Designing a minibinder against a fungal Kre9/Knh1-like domain

A surface that mixes aromatic rings, charged side chains and exposed backbone poses an awkward chemical problem: a binder has to cover the nonpolar parts without stripping water from polar groups that it cannot then satisfy. The site considered here combined such features across strands, a glycine-containing loop and a helical segment near the N-terminus. It belonged to the yeast cell wall synthesis Kre9/Knh1-like N-terminal domain-containing protein of Cylindrobasidium torrendii FP15055 ss-10.

Target sequence: MKFSTTALLSFAAVASANWNSPAAGQDLKIGEKFTLDWTVARYFKESPGTITVLLSNGDFGAGKSATRLVDNLDYKEWAGSYNATYNTELTANPGYGGQAGAYQLVILETFNGYGSPAFEYYTLDVNLVN

Starting binder, 64 residues: MKKKYDYSIEFRSPSTGETFYFYGSSTAATEEEAIKQGKEVILLVLSLPASDLIKVISVEIKER

This is the structural model for those sequences.
């Protein structure tokens, strides 16, 4: 059986990625720090790169603007050349004029996929509160 | 009617000439709109001012 472009796309889209922190639907107090702890399986013909984390007031996939919380964060560990773990403290900053409400926390992951640089994004629904 | 689309966009970096793959999804009325939204995400990732700076090589798109 051949796993080509379709298998790589499906693997990347279904890759074992886990939001260890924050939790889905978690309240994040505006201007306060919270812990990001996120893992993704990148192994075999894939290797992890950096992530950029954003906070979007709306559906990021629909092209809504977003505030960058951190650029090009390196993984903390690539355990067994299998699970890449990213961990940092971030500030819940909705940007200038941002208000309490429903947001998406967005991870833009860069990685080497099947011999080529690639990137993908992941979202988590959160609430920003005062 | 908006539908959910999964896509991959193969493109060439304007600064390095290197080929990249972007895997994303969008809720849009048409495939064309979903691809446009994906290009906007690429602009954000690359800090580029306009989509005509991206050399798109191929697009695969599928309604979920």
């Amino acid at each position: 059986m051949k796993f080509s472009t379709t298998a790589l796309l499906s693997f990347a889209a279904v890759a074992s990625a886990n939001w260890n922190s924050p939790a889905a639907g978690q309240d994040l107090k505006i201007g306060e720090k919270f812990t990001l702890d996120w893992t993704v399986a990148r192994y075999f013909k894939e290797s992890p790169g950096t992530i950029t984390v954003l906070l979007s007031n709306g559906d990021f996939g629909a092209g809504k603007s977003a505030t960058r919380l951190v650029d090009n964060l390196d993984y903390k560990e690539w355990a067994g050349s299998y699970n890449a773990t990213y961990n940092t403290e971030l500030t819940a900053n909705p940007g200038y004029g941002g208000q309490a409400g429903a947001y998406q926390l967005v991870i833009l992951e860069t990685f080497n996929g099947y011999g080529s640089p690639a990137f993908e994004y992941y979202t988590l629904d959160v609430n920003l509160v005062n | 009617m908006k539908k959910k689309y999964d896509y991959s966009i193969e493109f060439r970096s304007p600064s390095t000439g290197e080929t990249f793959y972007f895997y994303g999804s969008s809720t849009a009325a048409t495939e064309e709109e979903a691809i446009k939204q994906g290009k906007e995400v690429i602009l954000l990732v690359l800090s580029l001012p306009a989509s005509d700076l991206i050399k798109v090589i191929s697009v695969e798109i599928k309604e979920r």

All structures and effects below came from computational prediction, and none was confirmed by experiment. Each trial applied substitutions to the reference, meaning the best binder up to that point. The starting design was the first reference, and the calculation could not place it reliably on the target.

Trial 1 made Y7W and S8E in the binder's first strand, Y21L in its second and E60K in its third. With no dependable starting pose, the old residues had no assignable partners. The set was disfavored by the calculation. The binding mode remained undefined, so no contact could explain the result.

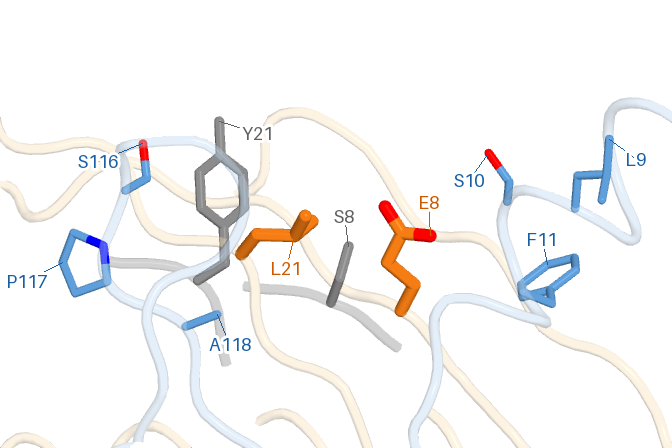
Y21L and S8E near target F11, S116, P117 and A118, with old side chains in gray, new ones in orange and target residues in blue. Here and below, any dashes link polar atoms that lie close in one sampled model; the text goes by what most predictions agree on, which may be fewer bonds.

Trial 2 returned to the starting design with E18V, Y23H and S26L in the second strand and V41L in the helix, again at positions without known partners. This variant was predicted to bind more weakly. It also failed to settle on the target and was set aside.

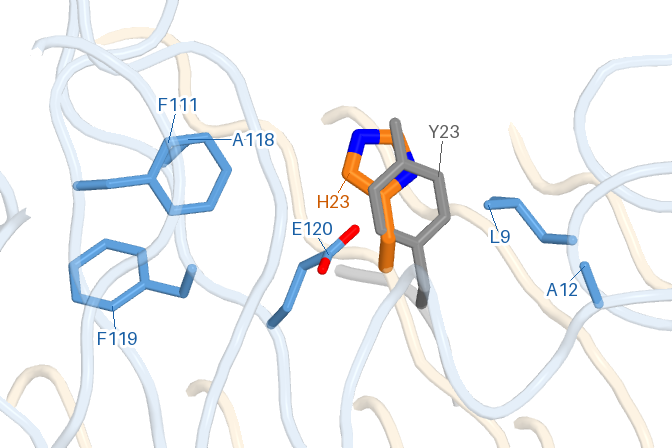
Y23H with target F111, A118, F119 and E120.

Trial 3 tried Y21E and S26V in the second strand and V41T in the helix of the same unplaced binder. The combination was predicted to improve binding and became the reference. A defined interface appeared, in which binder E21 formed backbone-to-backbone hydrogen bonds with target P117 and F119, as neighboring strands do in a sheet. Binder V26 lay against G61 of the target loop, and binder T41 against target F60. Strand pairing supported by loop contacts probably fixed the orientation, although no single substitution could be credited.

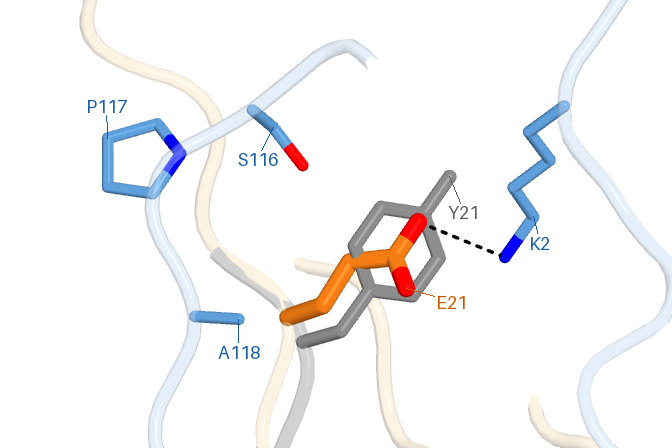
Y21E beside target S116, P117 and A118.

Trial 4 combined Y23F, T41R and E60V. Binder Y23 had paired its backbone with target F119 and rested against F111, A118 and E120. Binder T41 had contacted target F60, while binder E60 only grazed target S4 and T5. The calculation strongly disfavored the variant, and the defined pose was lost. A long, charged arginine may have fitted poorly beside the target loop, but its effect could not be separated from the other two.

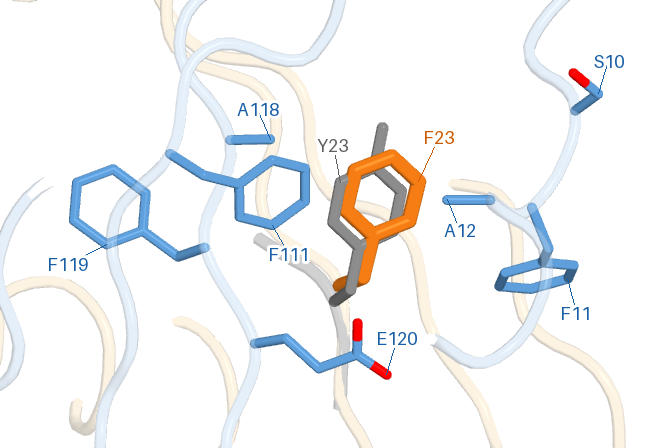
Y23F among target F111, A118, F119 and E120.

Trial 5 introduced D6G, E21A, Q37K and T41E. Binder D6 had no persistent partner, E21 was paired with the target strand, and Q37 and T41 in the helix touched target A62 and F60, respectively. Much weaker binding was predicted, with no reliable placement. Charge at position 41 was a suspect here too, as was a flexible glycine in the first strand, but neither was tested alone.

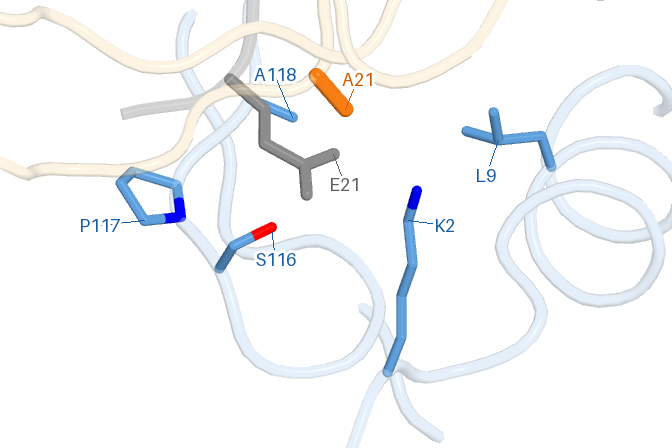
E21A next to target S116, P117 and A118.

Trial 6 made S8A, Y23R, Q37F and L44K. Binder S8 had no lasting contact, Y23 lay by target F111, A118 and E120, Q37 touched target A62, and L44 brushed the target loop around G63 and K64. These substitutions were favored by the calculation, and all four were carried forward.

Binder R23 formed salt bridges with target E46 and E120, kept the contact with F111, and extended the backbone pairing to Y121 as well as F119. The acidic partners plausibly offset the like charge of nearby target R42. Binder A8 met target F11, F37 stayed on target A62, and K44 hydrogen-bonded to the backbone of target G63 and K64. Elsewhere, binder Y7 gained a hydrogen bond to target Y121 and binder V45 lost one to target R68. Arginine offered an appealing explanation, but the gain belonged to the whole set.

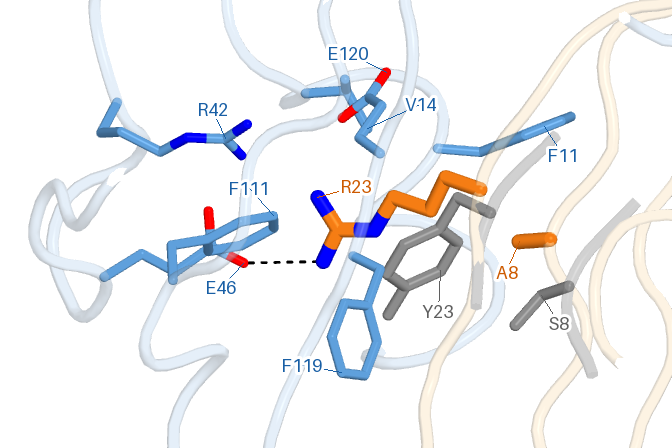
Y23R and S8A with target F11, R42, E46, F111 and E120.

Trial 7 tested F22L alone, at a second-strand position where phenylalanine lay against target F119 and Y121. Predicted binding was essentially unchanged, and the reference kept F22. Leucine reached both target rings, while binder V45 picked up target F119 and binder K44 shifted a hydrogen bond from target G63 to F60. A branched aliphatic side chain could apparently substitute for the ring in this setting.

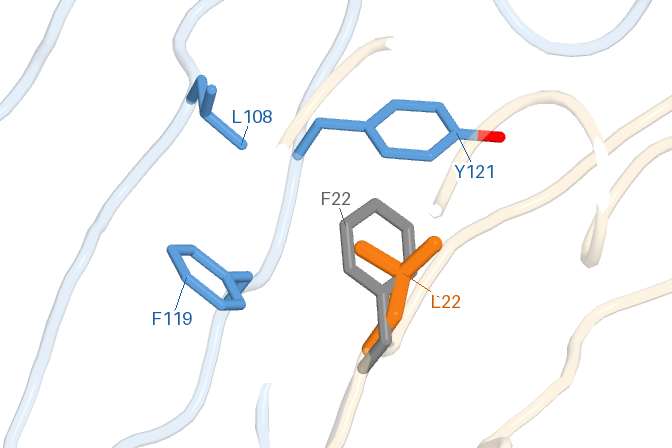
F22L against target L108, F119 and Y121.

Trial 8 added a hydroxyl group with F20Y, where the binder's ring sat on target P117 and F119. The variant was predicted to bind more tightly and became the reference. Tyrosine kept the same partners, while the binder lost contacts from K44 to target G63 and from E60 to target L8. Aromatic rings generally stack well on proline, but phenylalanine already offered that, and the contacts did not explain the gain.

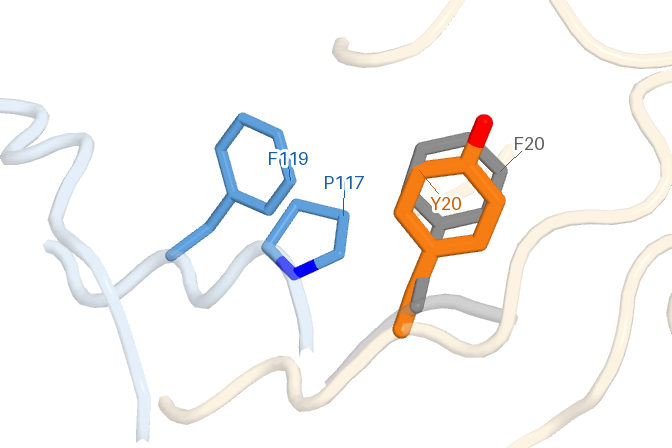
F20Y over target P117 and F119.

Trial 9 enlarged that ring with Y20W, replacing the tyrosine on target P117 and F119. This was predicted to impair binding, so Y20 stayed. Tryptophan touched the same residues and binder K44 gained loop contacts, but binder E21 lost target A118, L46 lost target F119, and T27 lost its backbone hydrogen bond to target D59. The bulkier indole may have nudged the binder out of its close fit.

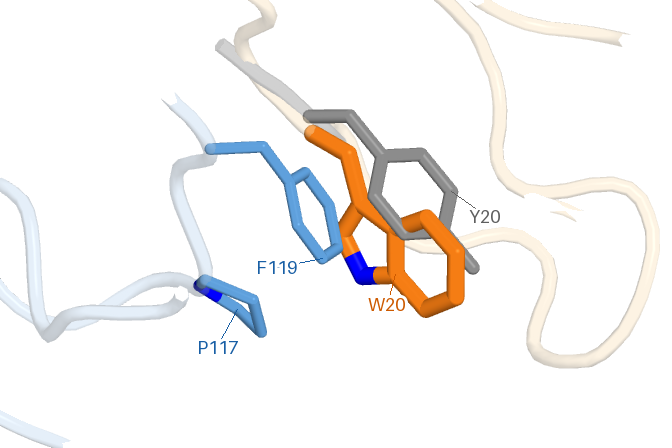
Y20W over target P117 and F119.

Trial 10 made F22M, at the binder residue spanning target F119 and Y121. A large loss of binding was predicted. Methionine retained F119 but no longer contacted Y121. Since phenylalanine and leucine had each covered both rings, the likely requirement was a side chain broad enough to bridge them, which the slender, flexible methionine did not meet.

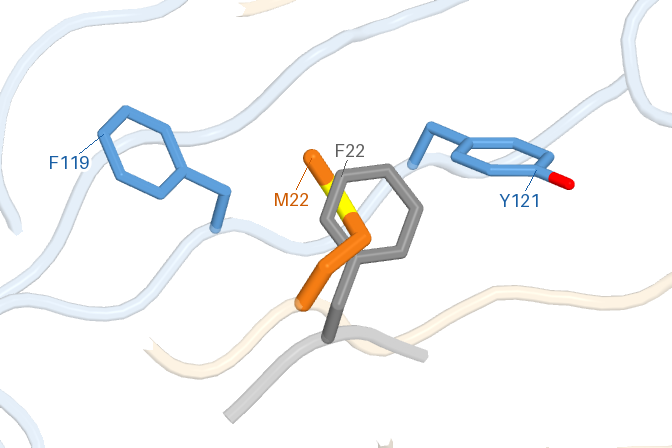
F22M beside target F119 and Y121.

Trial 11 placed K4Y in the first strand, where the lysine made only glancing contact with target T123. The substitution was strongly disfavored by the calculation. Tyrosine was just as marginal against T123, and target F11 gained a contact with binder R23 while losing one with binder E60. These small shifts did not account for so large an effect.

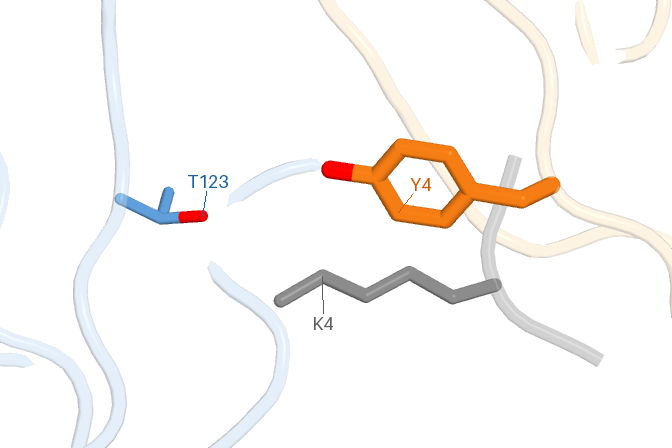
K4Y near target T123.

Trial 12 brought together F22L, V26A and F37Q. Binder F22 had bridged target F119 and Y121, V26 had covered target G61 and A62, and F37 had also touched A62. The variant was predicted to bind far more weakly and had no dependable pose. Because F22L had been tolerated alone, though before Y20 was introduced, reduced nonpolar cover over the target loop seemed the likelier cause.

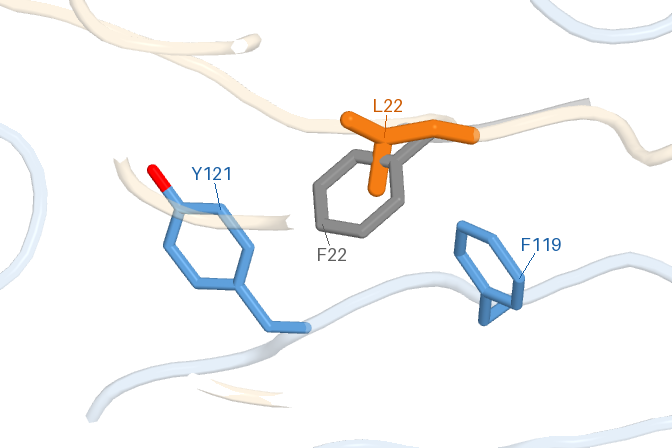
F22L with target F119 and Y121.

Trial 13 made D6A, Y7W, V26Y and V45L. Binder D6 had skimmed target F11, Y7 had hydrogen-bonded to target Y121, V26 had sat on the target loop, and V45 in the helix had contacted target L108. The set was predicted to impair binding severely, and the complex became uncertain. Three interface side chains grew at once and the Y7 hydroxyl was removed, so crowding and a lost hydrogen bond were both plausible.

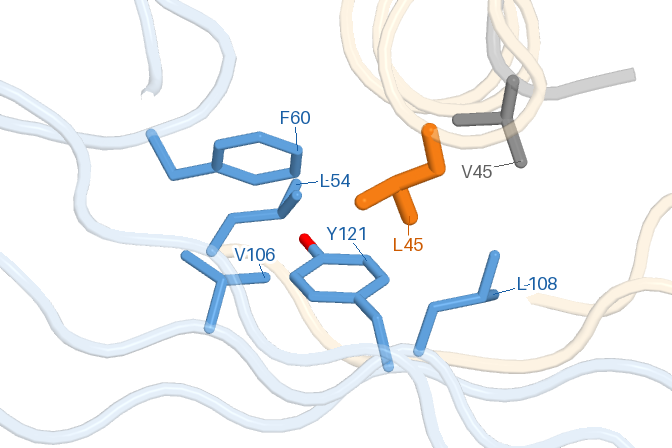
V45L among target L54, F60, V106, L108 and Y121.

Trial 14 combined E21I, F22L and K62R. Binder E21 had paired with target P117 and F119 and touched A118, F22 had lain on the two target rings, and K62 in the third strand had grazed target F11. The calculation heavily disfavored this variant and could not position it reliably. Isoleucine normally suits a strand, so the glutamate side chain may have mattered beyond its backbone bonds, but that effect was not isolated.

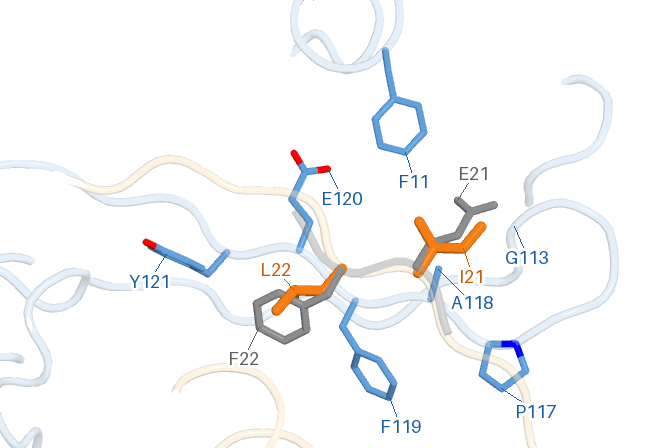
E21I and F22L along target P117, A118, F119, E120 and Y121.

Trial 15 joined F22L to D6N, E18I and V59A. Apart from F22 on target F119 and Y121, the old residues were peripheral: binder D6 brushed target F11, E18 brushed target P117, and V59 had no regular partner. Predicted binding fell steeply and no clear pose survived. The old contacts offered little explanation.

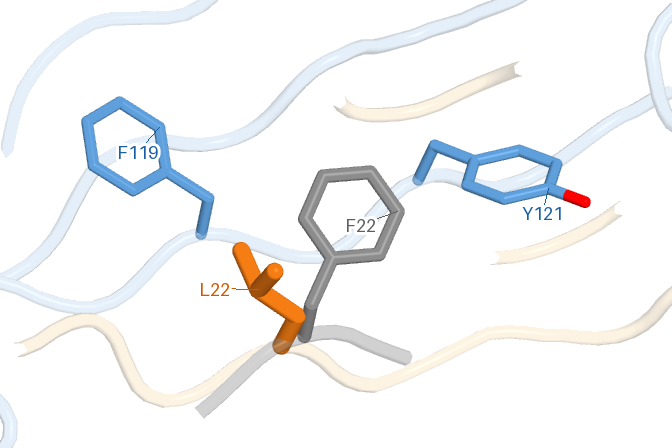
F22L facing target F119 and Y121.

Trial 16 paired F22L with D6E and K62M, changing the residue on the two target rings and two binder residues that lightly touched target F11. Far weaker binding was predicted, again without a settled pose. Every combination containing F22L had now fared badly, which suggested that leucine left less margin for other changes or suited the Y20 reference less well.

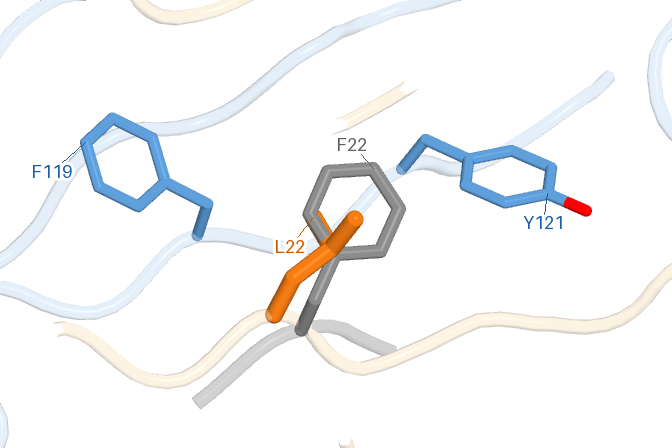
F22L alongside target F119 and Y121.

Trial 17 made S25P in the second strand, where the serine's backbone hydrogen-bonded to target Y121. The substitution was predicted to improve binding and entered the reference. Proline kept that bond, presumably through its carbonyl since it has no amide hydrogen, and added nonpolar contact with Y121. Binder Y7 also came to rest on Y121, and binder T27 gained a hydrogen bond to target D59. Proline often disrupts strands, but here it probably helped enclose the target tyrosine and may have stiffened a suitable backbone shape.

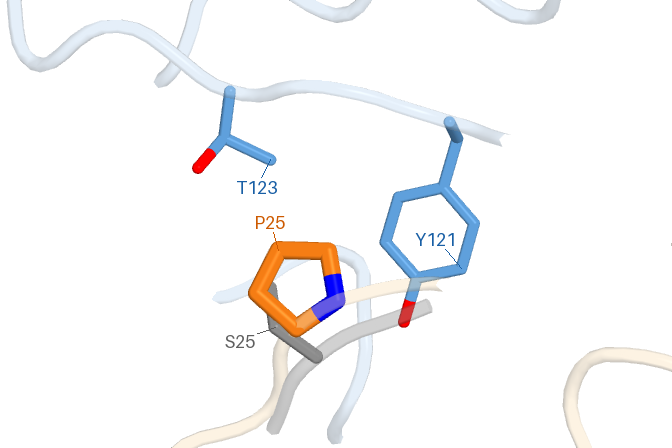
S25P near target Y121 and T123.

Trial 18 tested T41L in the helix, where the threonine by then hydrogen-bonded to the backbone of target G61. It was strongly disfavored by the calculation. Leucine contacted target F60 and Y121, and binder T27 gained contacts with the loop. However, the threonine's hydrogen bond was gone, binder Y7 lost its hold on target Y121, and binder V26 left target G61. The larger side chain seemed to displace useful neighbors, and a preference for a small hydroxyl-bearing residue also fitted the earlier arginine and glutamate variants.

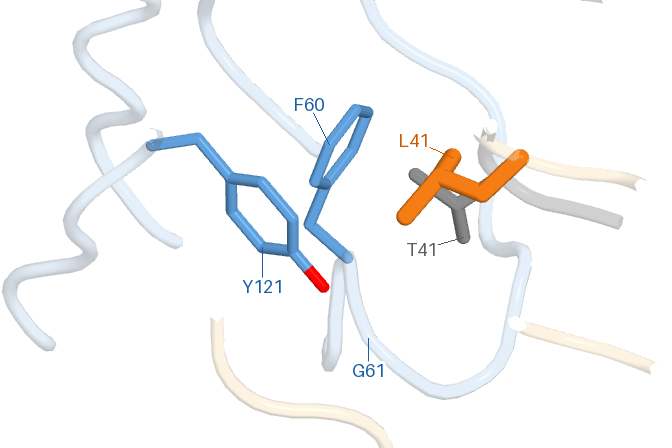
T41L with target F60, G61 and Y121.

Trial 19 reversed a charge with E10R, at a first-strand position lacking any consistent target contact. The calculation showed no appreciable change, and E10 was retained. Arginine only just reached target S116, probably too little contact to matter.

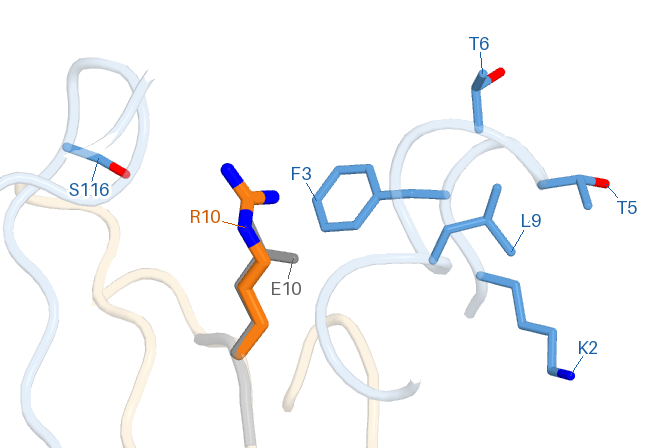
E10R with target K2, L9 and S116.

The best design overall was the reference established in trial 17, carrying S8A, F20Y, Y21E, Y23R, S25P, S26V, Q37F, V41T and L44K. It was predicted to bind far more tightly than the starting design, through a confidently modelled interface.

Final binder: MKKKYDYAIEFRSPSTGETYEFRGPVTAATEEEAIKFGKETILKVLSLPASDLIKVISVEIKER

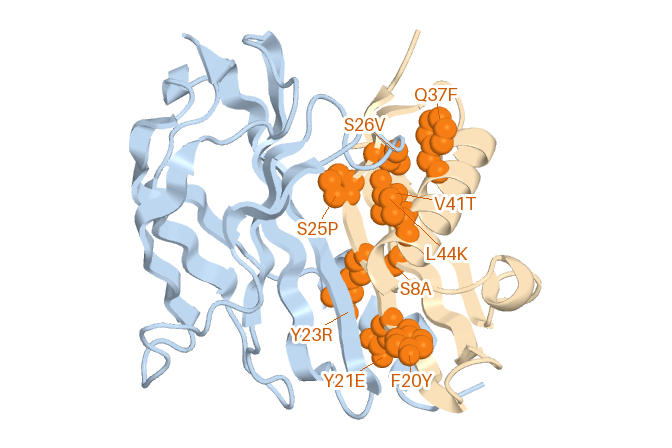
The final complex, with the target in pale blue, the binder in pale orange and side chains that differ from the start as orange spheres.

The predictions favored a binder that paired a strand with target P117 through Y121, using the backbone of E21 and R23. Along that strand they favored tyrosine at 20 over target P117 and F119, a broad nonpolar side chain at 22 bridging F119 and Y121, and proline at 25 against Y121, assisted by binder Y7. Arginine at 23 supplied a salt bridge to target E120, though it was never tested alone. At the target's D59 to A62 loop, the preferred design used nonpolar V26 and F37 together with hydrogen bonds from the small polar T27 and T41. Binder V45 and L46 covered target L108 and F119, while D6, E60 and K62 lay against target F11.

The calculation argued against tryptophan at 20, methionine at 22, leucine at 41 and tyrosine at 4. Less certainly, because they came in groups, it also disfavored charge at 41, replacing E21 or V26, and combining leucine at 22 with other changes. Extra nonpolar bulk was not favored where it disturbed the contacts around the paired strand and the loop.